Researcher: The target is a PIN domain-containing protein from Synechococcales, with the sequence: MTPSLFINVVGASGVFPVVLDTCALFGPVLRDVLLEAAWDGMYRPHWSNEILAELGRNLRKLGKDDAYINHLGAELRKAFPEAIISLPSGLELGLTCDYKDRHVLAAAIAGQCSLIVTQNTRDFPGASTEPFGITVVSPSRFLCELFDLDRGQMVECLNRIAVRRTSTVEQLLNSRGLTSQAPTFTQECRTFLGLPNPTAP

The starting minibinder is: MEKLFKELFELFELYLFYQEDDPEEFFESLVDQAAKIFKKNGKSDEVVEDLKKFLNENKEKILDFFEEAHDLYAEYLKKYE

Predicted structure:
Amino acid sequence: MTPSLFINVVGASGVFPVVLDTCALFGPVLRDVLLEAAWDGMYRPHWSNEILAELGRNLRKLGKDDAYINHLGAELRKAFPEAIISLPSGLELGLTCDYKDRHVLAAAIAGQCSLIVTQNTRDFPGASTEPFGITVVSPSRFLCELFDLDRGQMVECLNRIAVRRTSTVEQLLNSRGLTSQAPTFTQECRTFLGLPNPTAP
Amino acid sequence: MEKLFKELFELFELYLFYQEDDPEEFFESLVDQAAKIFKKNGKSDEVVEDLKKFLNENKEKILDFFEEAHDLYAEYLKKYE
Repeated sequence: MTPSLFINVVGASGVFPVVLDTCALFGPVLRDVLLEAAWDGMYRPHWSNEILAELGRNLRKLGKDDAYINHLGAELRKAFPEAIISLPSGLELGLTCDYKDRHVLAAAIAGQCSLIVTQNTRDFPGASTEPFGITVVSPSRFLCELFDLDRGQMVECLNRIAVRRTSTVEQLLNSRGLTSQAPTFTQECRTFLGLPNPTAP
Repeated sequence: MEKLFKELFELFELYLFYQEDDPEEFFESLVDQAAKIFKKNGKSDEVVEDLKKFLNENKEKILDFFEEAHDLYAEYLKKYE
């Protein structure tokens, strides 16, 4: 059993700050699960304007128009008004992780966040993050840790998302947005709920 | 040709990580964005319509590709996350 990521952070205040990288916000199902848990107070989400700008550029490449992208940005600010981290000028220049991801690490440093949630964990080697006391985890691992913290609360989050989508928790856990983006989390939820694995061809 | 292929590959990569609830809406969006990439790279209307026809004729193969890619990506994450 891997040691809990939350031992020292949760014990200090019960609220801890986490940077969500662009890829954690990009897919709508994964985003909904992460932000529903944040809405319930399981953690405090953060992002920079640079992360939101990258999100918008990627959504535009999928054909989402400015109205869609601006609406998403407005909903994020309304739900999490304290999430925005302003990046100090020049902070990225002193960092040693992959060049394209330095703005994410800079956001975590500037916002005094202990965790970065990203699918690109290998772009943040320990030598680059450990001097700042920052841990980098996948969305699936992060959601597993939240699930271990309070399984009932996480199931309630999933149920509210499923209801909003005119769906069931089983359908949500079988969706490609979760099975491909947070596979270990979806498997642990299915096991806890006594649900069968989806049939593979 | 190299720039065109790179842009199409980047598009397919984004669709790999963006879940759509309805396979028909997913495929229609893919065809529309691929057509826009061809137009952006100077392809004639005739070539763009040929692309749309080709993609529609191969719709099931393309949808199967994305299903297999999603499965492989999930297996990778389970093994290495």

Modeller: Every structure and outcome here is a prediction, with no measured affinity behind it.

Researcher: What happens with Y to L at binder position 18? In helix 1, this tyrosine lies against target F26, P28, L59, L62 and K64 and hydrogen-bonds to Y68.

Modeller: Predicted affinity falls, so the starting design stays. Leucine reaches only target L62, and the salt bridges from binder E20 to target K64 and binder D71 to target R176 disappear. It is probably too small to fill the ring's largely hydrophobic site.

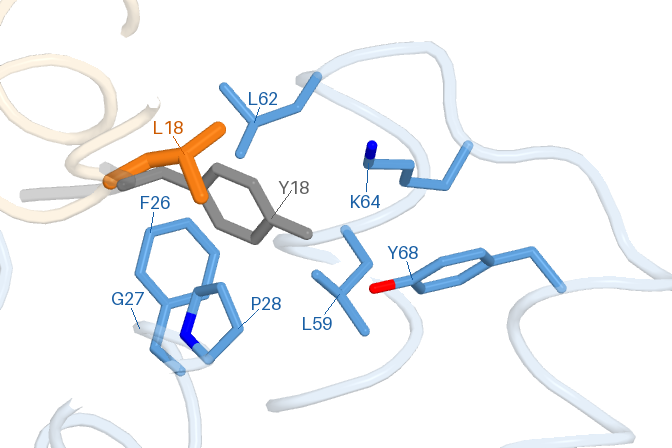
Y to L at position 18, with the old side chain gray, the new one orange and target residues, including F26, L62 and Y68, blue. In every panel, a dashed line is a polar contact in that particular model; the text counts only contacts that most of the models share.

Researcher: And L to S at position 11 with S to A at position 29? The originals graze target K61 and L62, respectively.

Modeller: This variant underperforms in silico and is dropped. Binder S11 hydrogen-bonds to the target's K61 backbone, A29 has no lasting contact, and the same salt bridges vanish. The new bond apparently cannot offset the losses, though either mutation could be responsible.

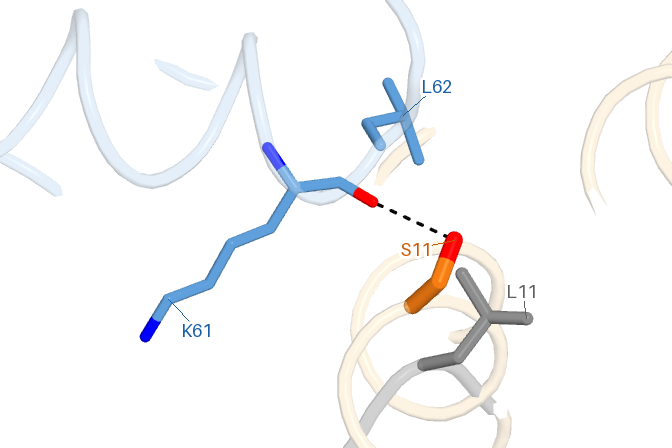
L to S at position 11, beside target K61 and L62.

Researcher: What about F to M at position 17 with Y to N at position 80? Binder F17 rests on target F26, while Y80 lies against target R122 and makes a backbone hydrogen bond with it.

Modeller: Predicted affinity rises, and both mutations enter the running best. M17 still meets target F26, while N80 only brushes target T121 and R122. Along helix 3, binder A74 trades target P183 for S180, and L77 reaches target Q119. Slimmer side chains may let the helix settle differently, but neither mutation can be credited alone. The E20 and D71 salt bridges go here too, so they seem dispensable.

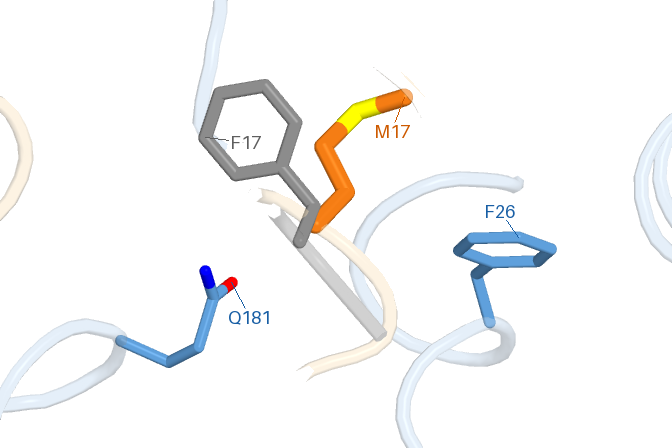
F to M at position 17, with target F26 and Q181.

Researcher: How does Q to G at position 19 fare? This loop glutamine touches target R176 and G177 and hydrogen-bonds to S180.

Modeller: It is predicted to bind more tightly, and G19 is carried forward. Glycine makes little contact itself, but binder D21 now meets target S175 and R176, and binder Q33 meets target G63. Its backbone freedom may let the loop fit the target more closely.

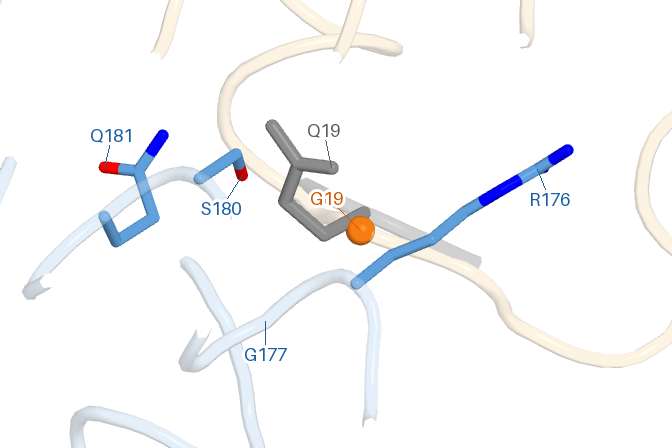
Q to G at position 19, near target R176, G177 and S180.

Researcher: Consider L to Y at position 14 with Y to Q at position 15. L14 sits among target F26, N58, K61 and L62, and Y15 also leans on that L62.

Modeller: The predicted loss is large, and both are discarded. The binder cannot be placed reliably on the target, so there are no new contacts to interpret. Tyrosine might crowd the leucine's site, or glutamine might leave target L62 poorly covered.

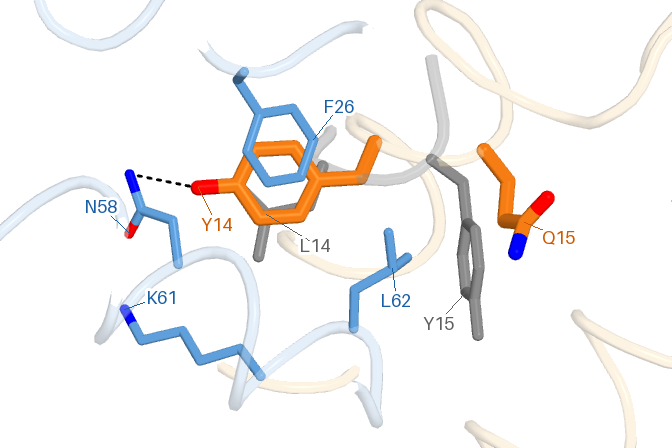
L to Y at position 14 and Y to Q at position 15, with target F26, N58, K61 and L62.

Researcher: What of Q to L at position 33 with E to K at position 81? Q33, in helix 2, touches target L62 and G63, and the terminal E81 hydrogen-bonds to target S140 and T184.

Modeller: Predicted affinity falls sharply, so the running best stands. L33 has no stable partner, K81 lies against target R122, and the binder shifts, taking its L14 and Y15 off target L62. Reversing the charge may release the binder's end, though the change at 33 could also contribute.

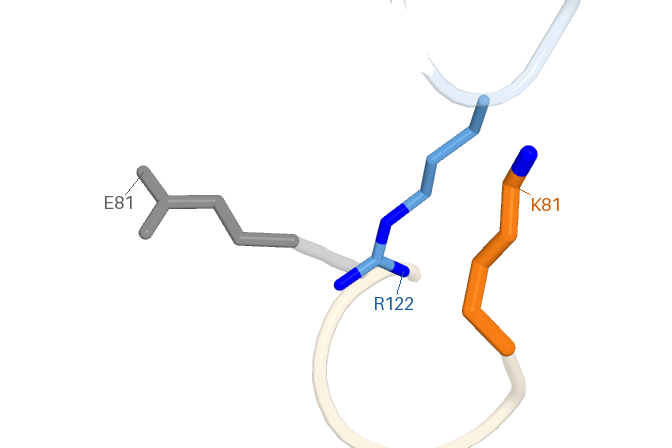
E to K at position 81, near target R122, with the old binder laid onto the new pose.

Researcher: And L to Y at position 77? This helix 3 leucine contacts target Q119 and Q181.

Modeller: Predicted affinity is essentially unchanged, and leucine stays. Tyrosine meets the same glutamines, so its extra bulk seems to add nothing.

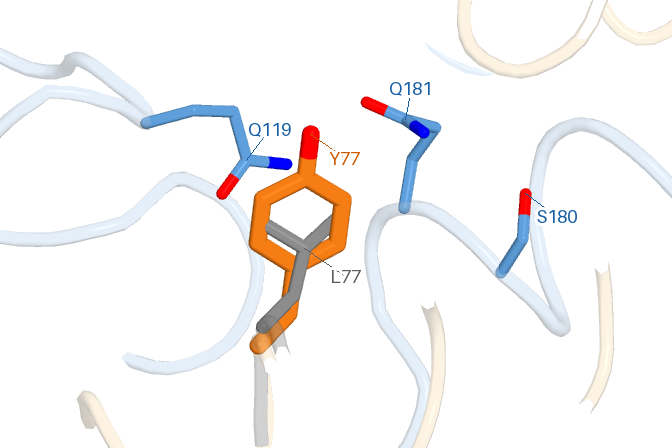
L to Y at position 77, beside target Q119, S180 and Q181.

Researcher: Suppose it is L to N at position 77, with H to T at position 70, where histidine rests against target R176.

Modeller: That variant outperforms in silico and becomes the running best. T70 keeps the arginine contact, while N77 exchanges the leucine's contacts for a hydrogen bond to the target's S180 backbone. Binder M17 gains a backbone hydrogen bond to target Q181, and binder F66 and Y73 meet target R176 and S180, respectively. A short amide plausibly suits this polar patch, although threonine may share the credit.

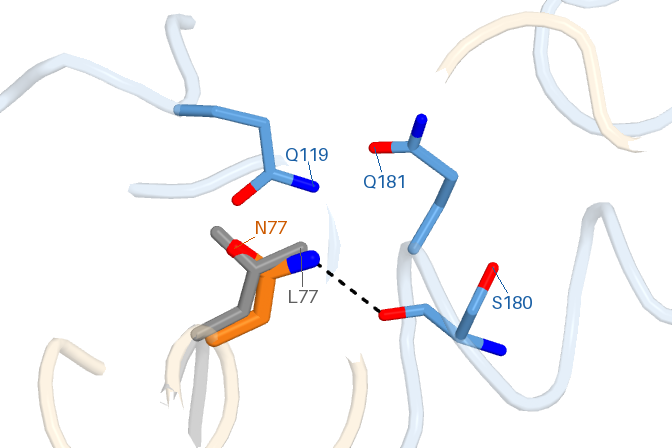
L to N at position 77, with target Q119, S180 and Q181.

Researcher: What follows from Y to A at position 15 with E to T at position 20? Y15 covers target L62, and E20 has a backbone hydrogen bond with target R176.

Modeller: The pair is predicted to bind more weakly and is set aside. A15 scarcely reaches target L62, binder L14 loses it too, and T20 holds no steady contact. Uncovering that hydrophobic leucine is a plausible cost, but this variant does not separate the mutations.

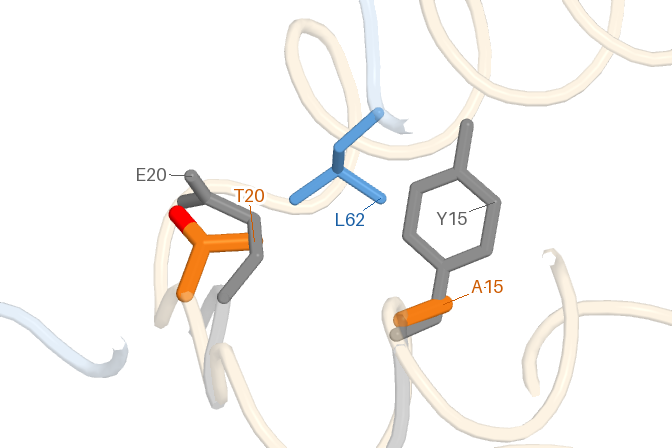
Y to A at position 15 and E to T at position 20, with target L62.

Researcher: How about S to I at position 29 with E to D at position 67? S29 hydrogen-bonds to the target's L62 backbone, and E67 forms a salt bridge with target R176.

Modeller: It is a predicted loss, so neither is kept. Both interactions disappear, binder L14 slips off target L62, and binder E20 and F66 lose their contacts with target R176. Isoleucine has no hydroxyl to donate a hydrogen bond, and aspartate has less reach; either could matter.

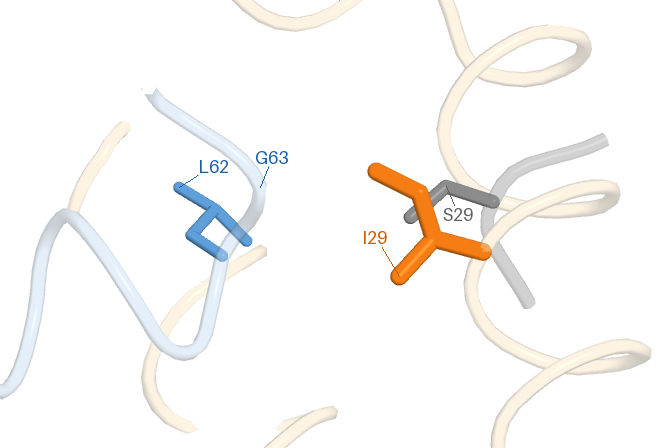
S to I at position 29, near target L62 and G63, with the old binder laid onto the new pose.

Researcher: And F to M at position 9 with F to L at position 26? Neither binder phenylalanine touches the target consistently.

Modeller: Predicted binding stays about level, leaving the running best in place. M9 still has no regular partner, and L26 only skims target R176, which binder F66 leaves. Both positions appear peripheral to the interface.

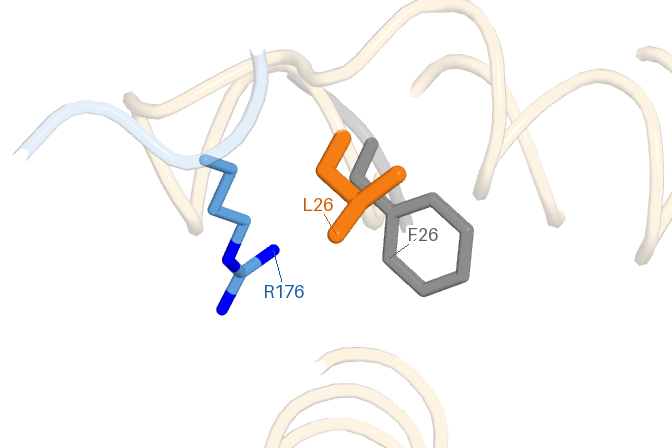
F to L at binder position 26, near target R176.

Researcher: What about D to E at position 21 with Q to S at position 33? D21 touches target S175 and hydrogen-bonds to the R176 backbone, while Q33 lies against target L62.

Modeller: Predicted affinity falls, and the originals stay. Yet E21 adds a hydrogen bond to the target's G177 backbone, and S33 makes one to its L62 backbone. Lost packing may outweigh these, since Q33's is gone and binder F66 and Y73 leave target R176 and S180.

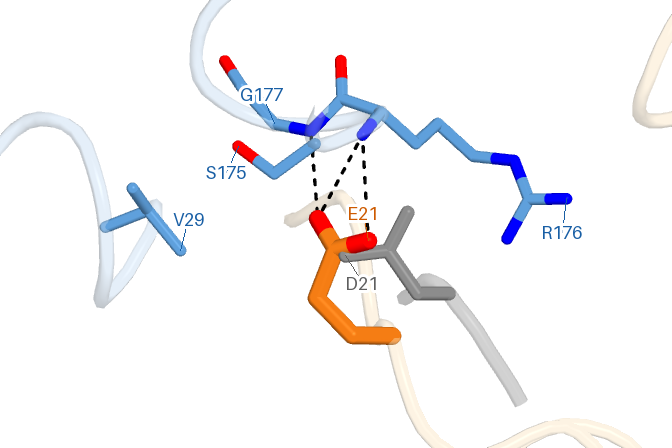
D to E at position 21, with target S175, R176 and G177.

Researcher: Take Y to F at position 18 with E to D at position 67. Y18 fills its site by target F26 and L62, now hydrogen-bonding to target K64 and Y68, and E67 pairs with target R176.

Modeller: There is little difference in silico, and neither is adopted. F18 keeps the ring's packing without the hydrogen bonds, and D67 holds the salt bridge this time. Given the predicted loss with leucine at 18, the ring seems to matter more than its hydroxyl.

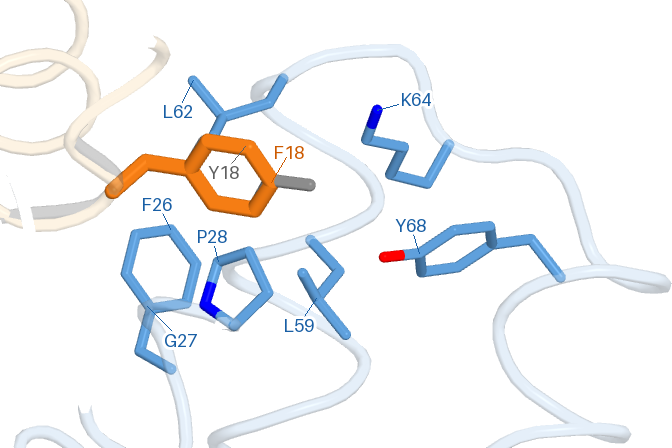
Y to F at position 18, among target F26, P28, L59, L62, K64 and Y68.

Researcher: What if E to D at position 67 comes with K to E at position 78, whose lysine lies against target P183?

Modeller: Predicted affinity holds steady, so the running best remains. D67 still pairs with target R176, and E78 still meets the proline, suggesting that this contact depends little on charge. Aspartate's tolerance in these variants also makes isoleucine at 29 the likelier cause of that earlier loss.

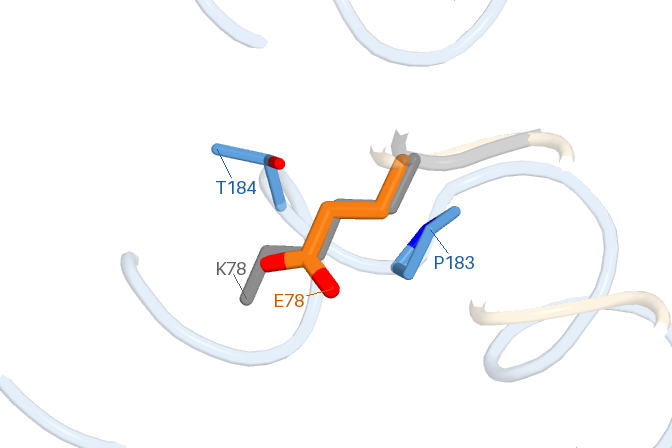
K to E at position 78, beside target P183 and T184.

Researcher: And N to Q at position 77 with K to W at position 78? N77 hydrogen-bonds to the target's S180 backbone, and K78 touches target P183.

Modeller: This variant underperforms in silico and is not kept. Q77 hydrogen-bonds to target Q119 instead, and W78 spreads over target P183, T184 and Q187. Binder M17 and Y73 lose their hydrogen bonds to target Q181, so added length or bulk may disturb that polar network.

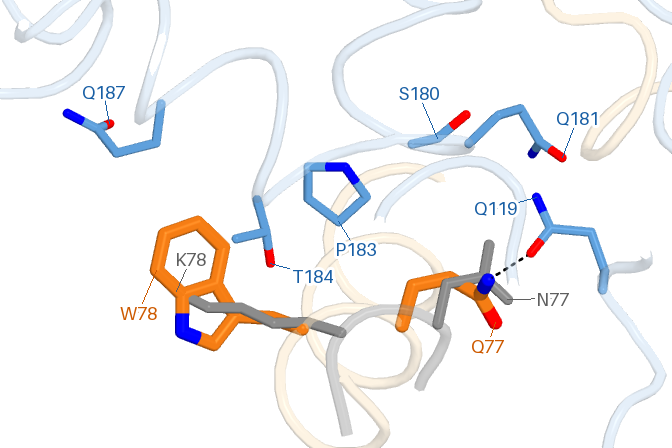
N to Q at position 77 and K to W at position 78, with target Q119, S180, Q181, P183 and Q187.

Researcher: What does E to T at position 20 do alone, given E20's backbone hydrogen bond with target R176?

Modeller: Predicted affinity hardly moves, and E20 stays. T20 only brushes the arginine, and binder F66 and Y73 lose their packing against target R176 and S180, so those losses alone probably do not explain the result at 21 and 33. This also points to alanine at 15 as the main cost when it accompanied T20.

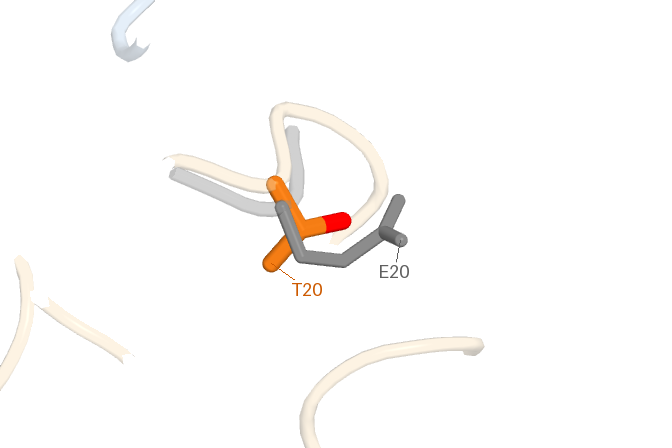
E to T at position 20, with no target residue near enough to be drawn.

Researcher: Which design comes out best overall?

Modeller: It combines F to M at position 17, Q to G at position 19, H to T at position 70, L to N at position 77 and Y to N at position 80. It is predicted to bind far more tightly than the start, with a confidently modelled interface.

Its sequence is: MEKLFKELFELFELYLMYGEDDPEEFFESLVDQAAKIFKKNGKSDEVVEDLKKFLNENKEKILDFFEEATDLYAEYNKKNE

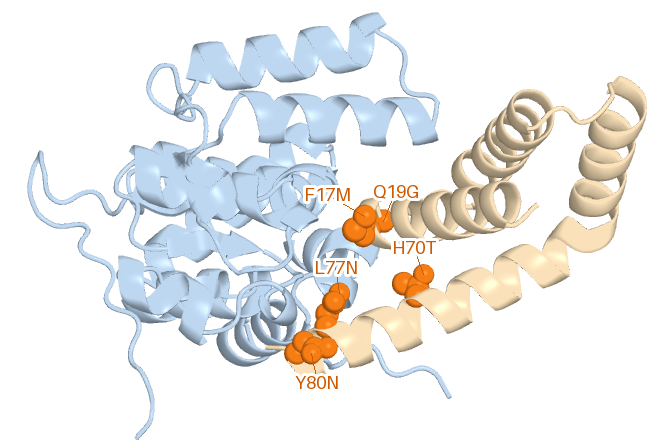
The final complex, with the target pale blue, the binder pale orange and side chains that differ from the start as orange spheres.

Researcher: What does this target want from a binder?

Modeller: The predictions favor hydrophobic cover around target F26 and L62: an aromatic ring at binder position 18, leucine at 14 and tyrosine at 15, supported by M17, S29 and Q33. Near target R176, they favor glycine at binder position 19, with D21 bonding to the target's backbone and either acidic residue at 67. Along target S180 and Q181, they favor binder Y73 and a short amide at 77, seen together with T70. Binder N80 meets target R122, and E81 suits target S140, R141 and T184.

They argue against shrinking binder position 15 or removing the ring at 18. Less certainly, since these came in pairs, they disfavor tyrosine at 14, isoleucine at 29, replacing Q33, lengthening D21, lysine at 81 and enlarging 77 and 78 together.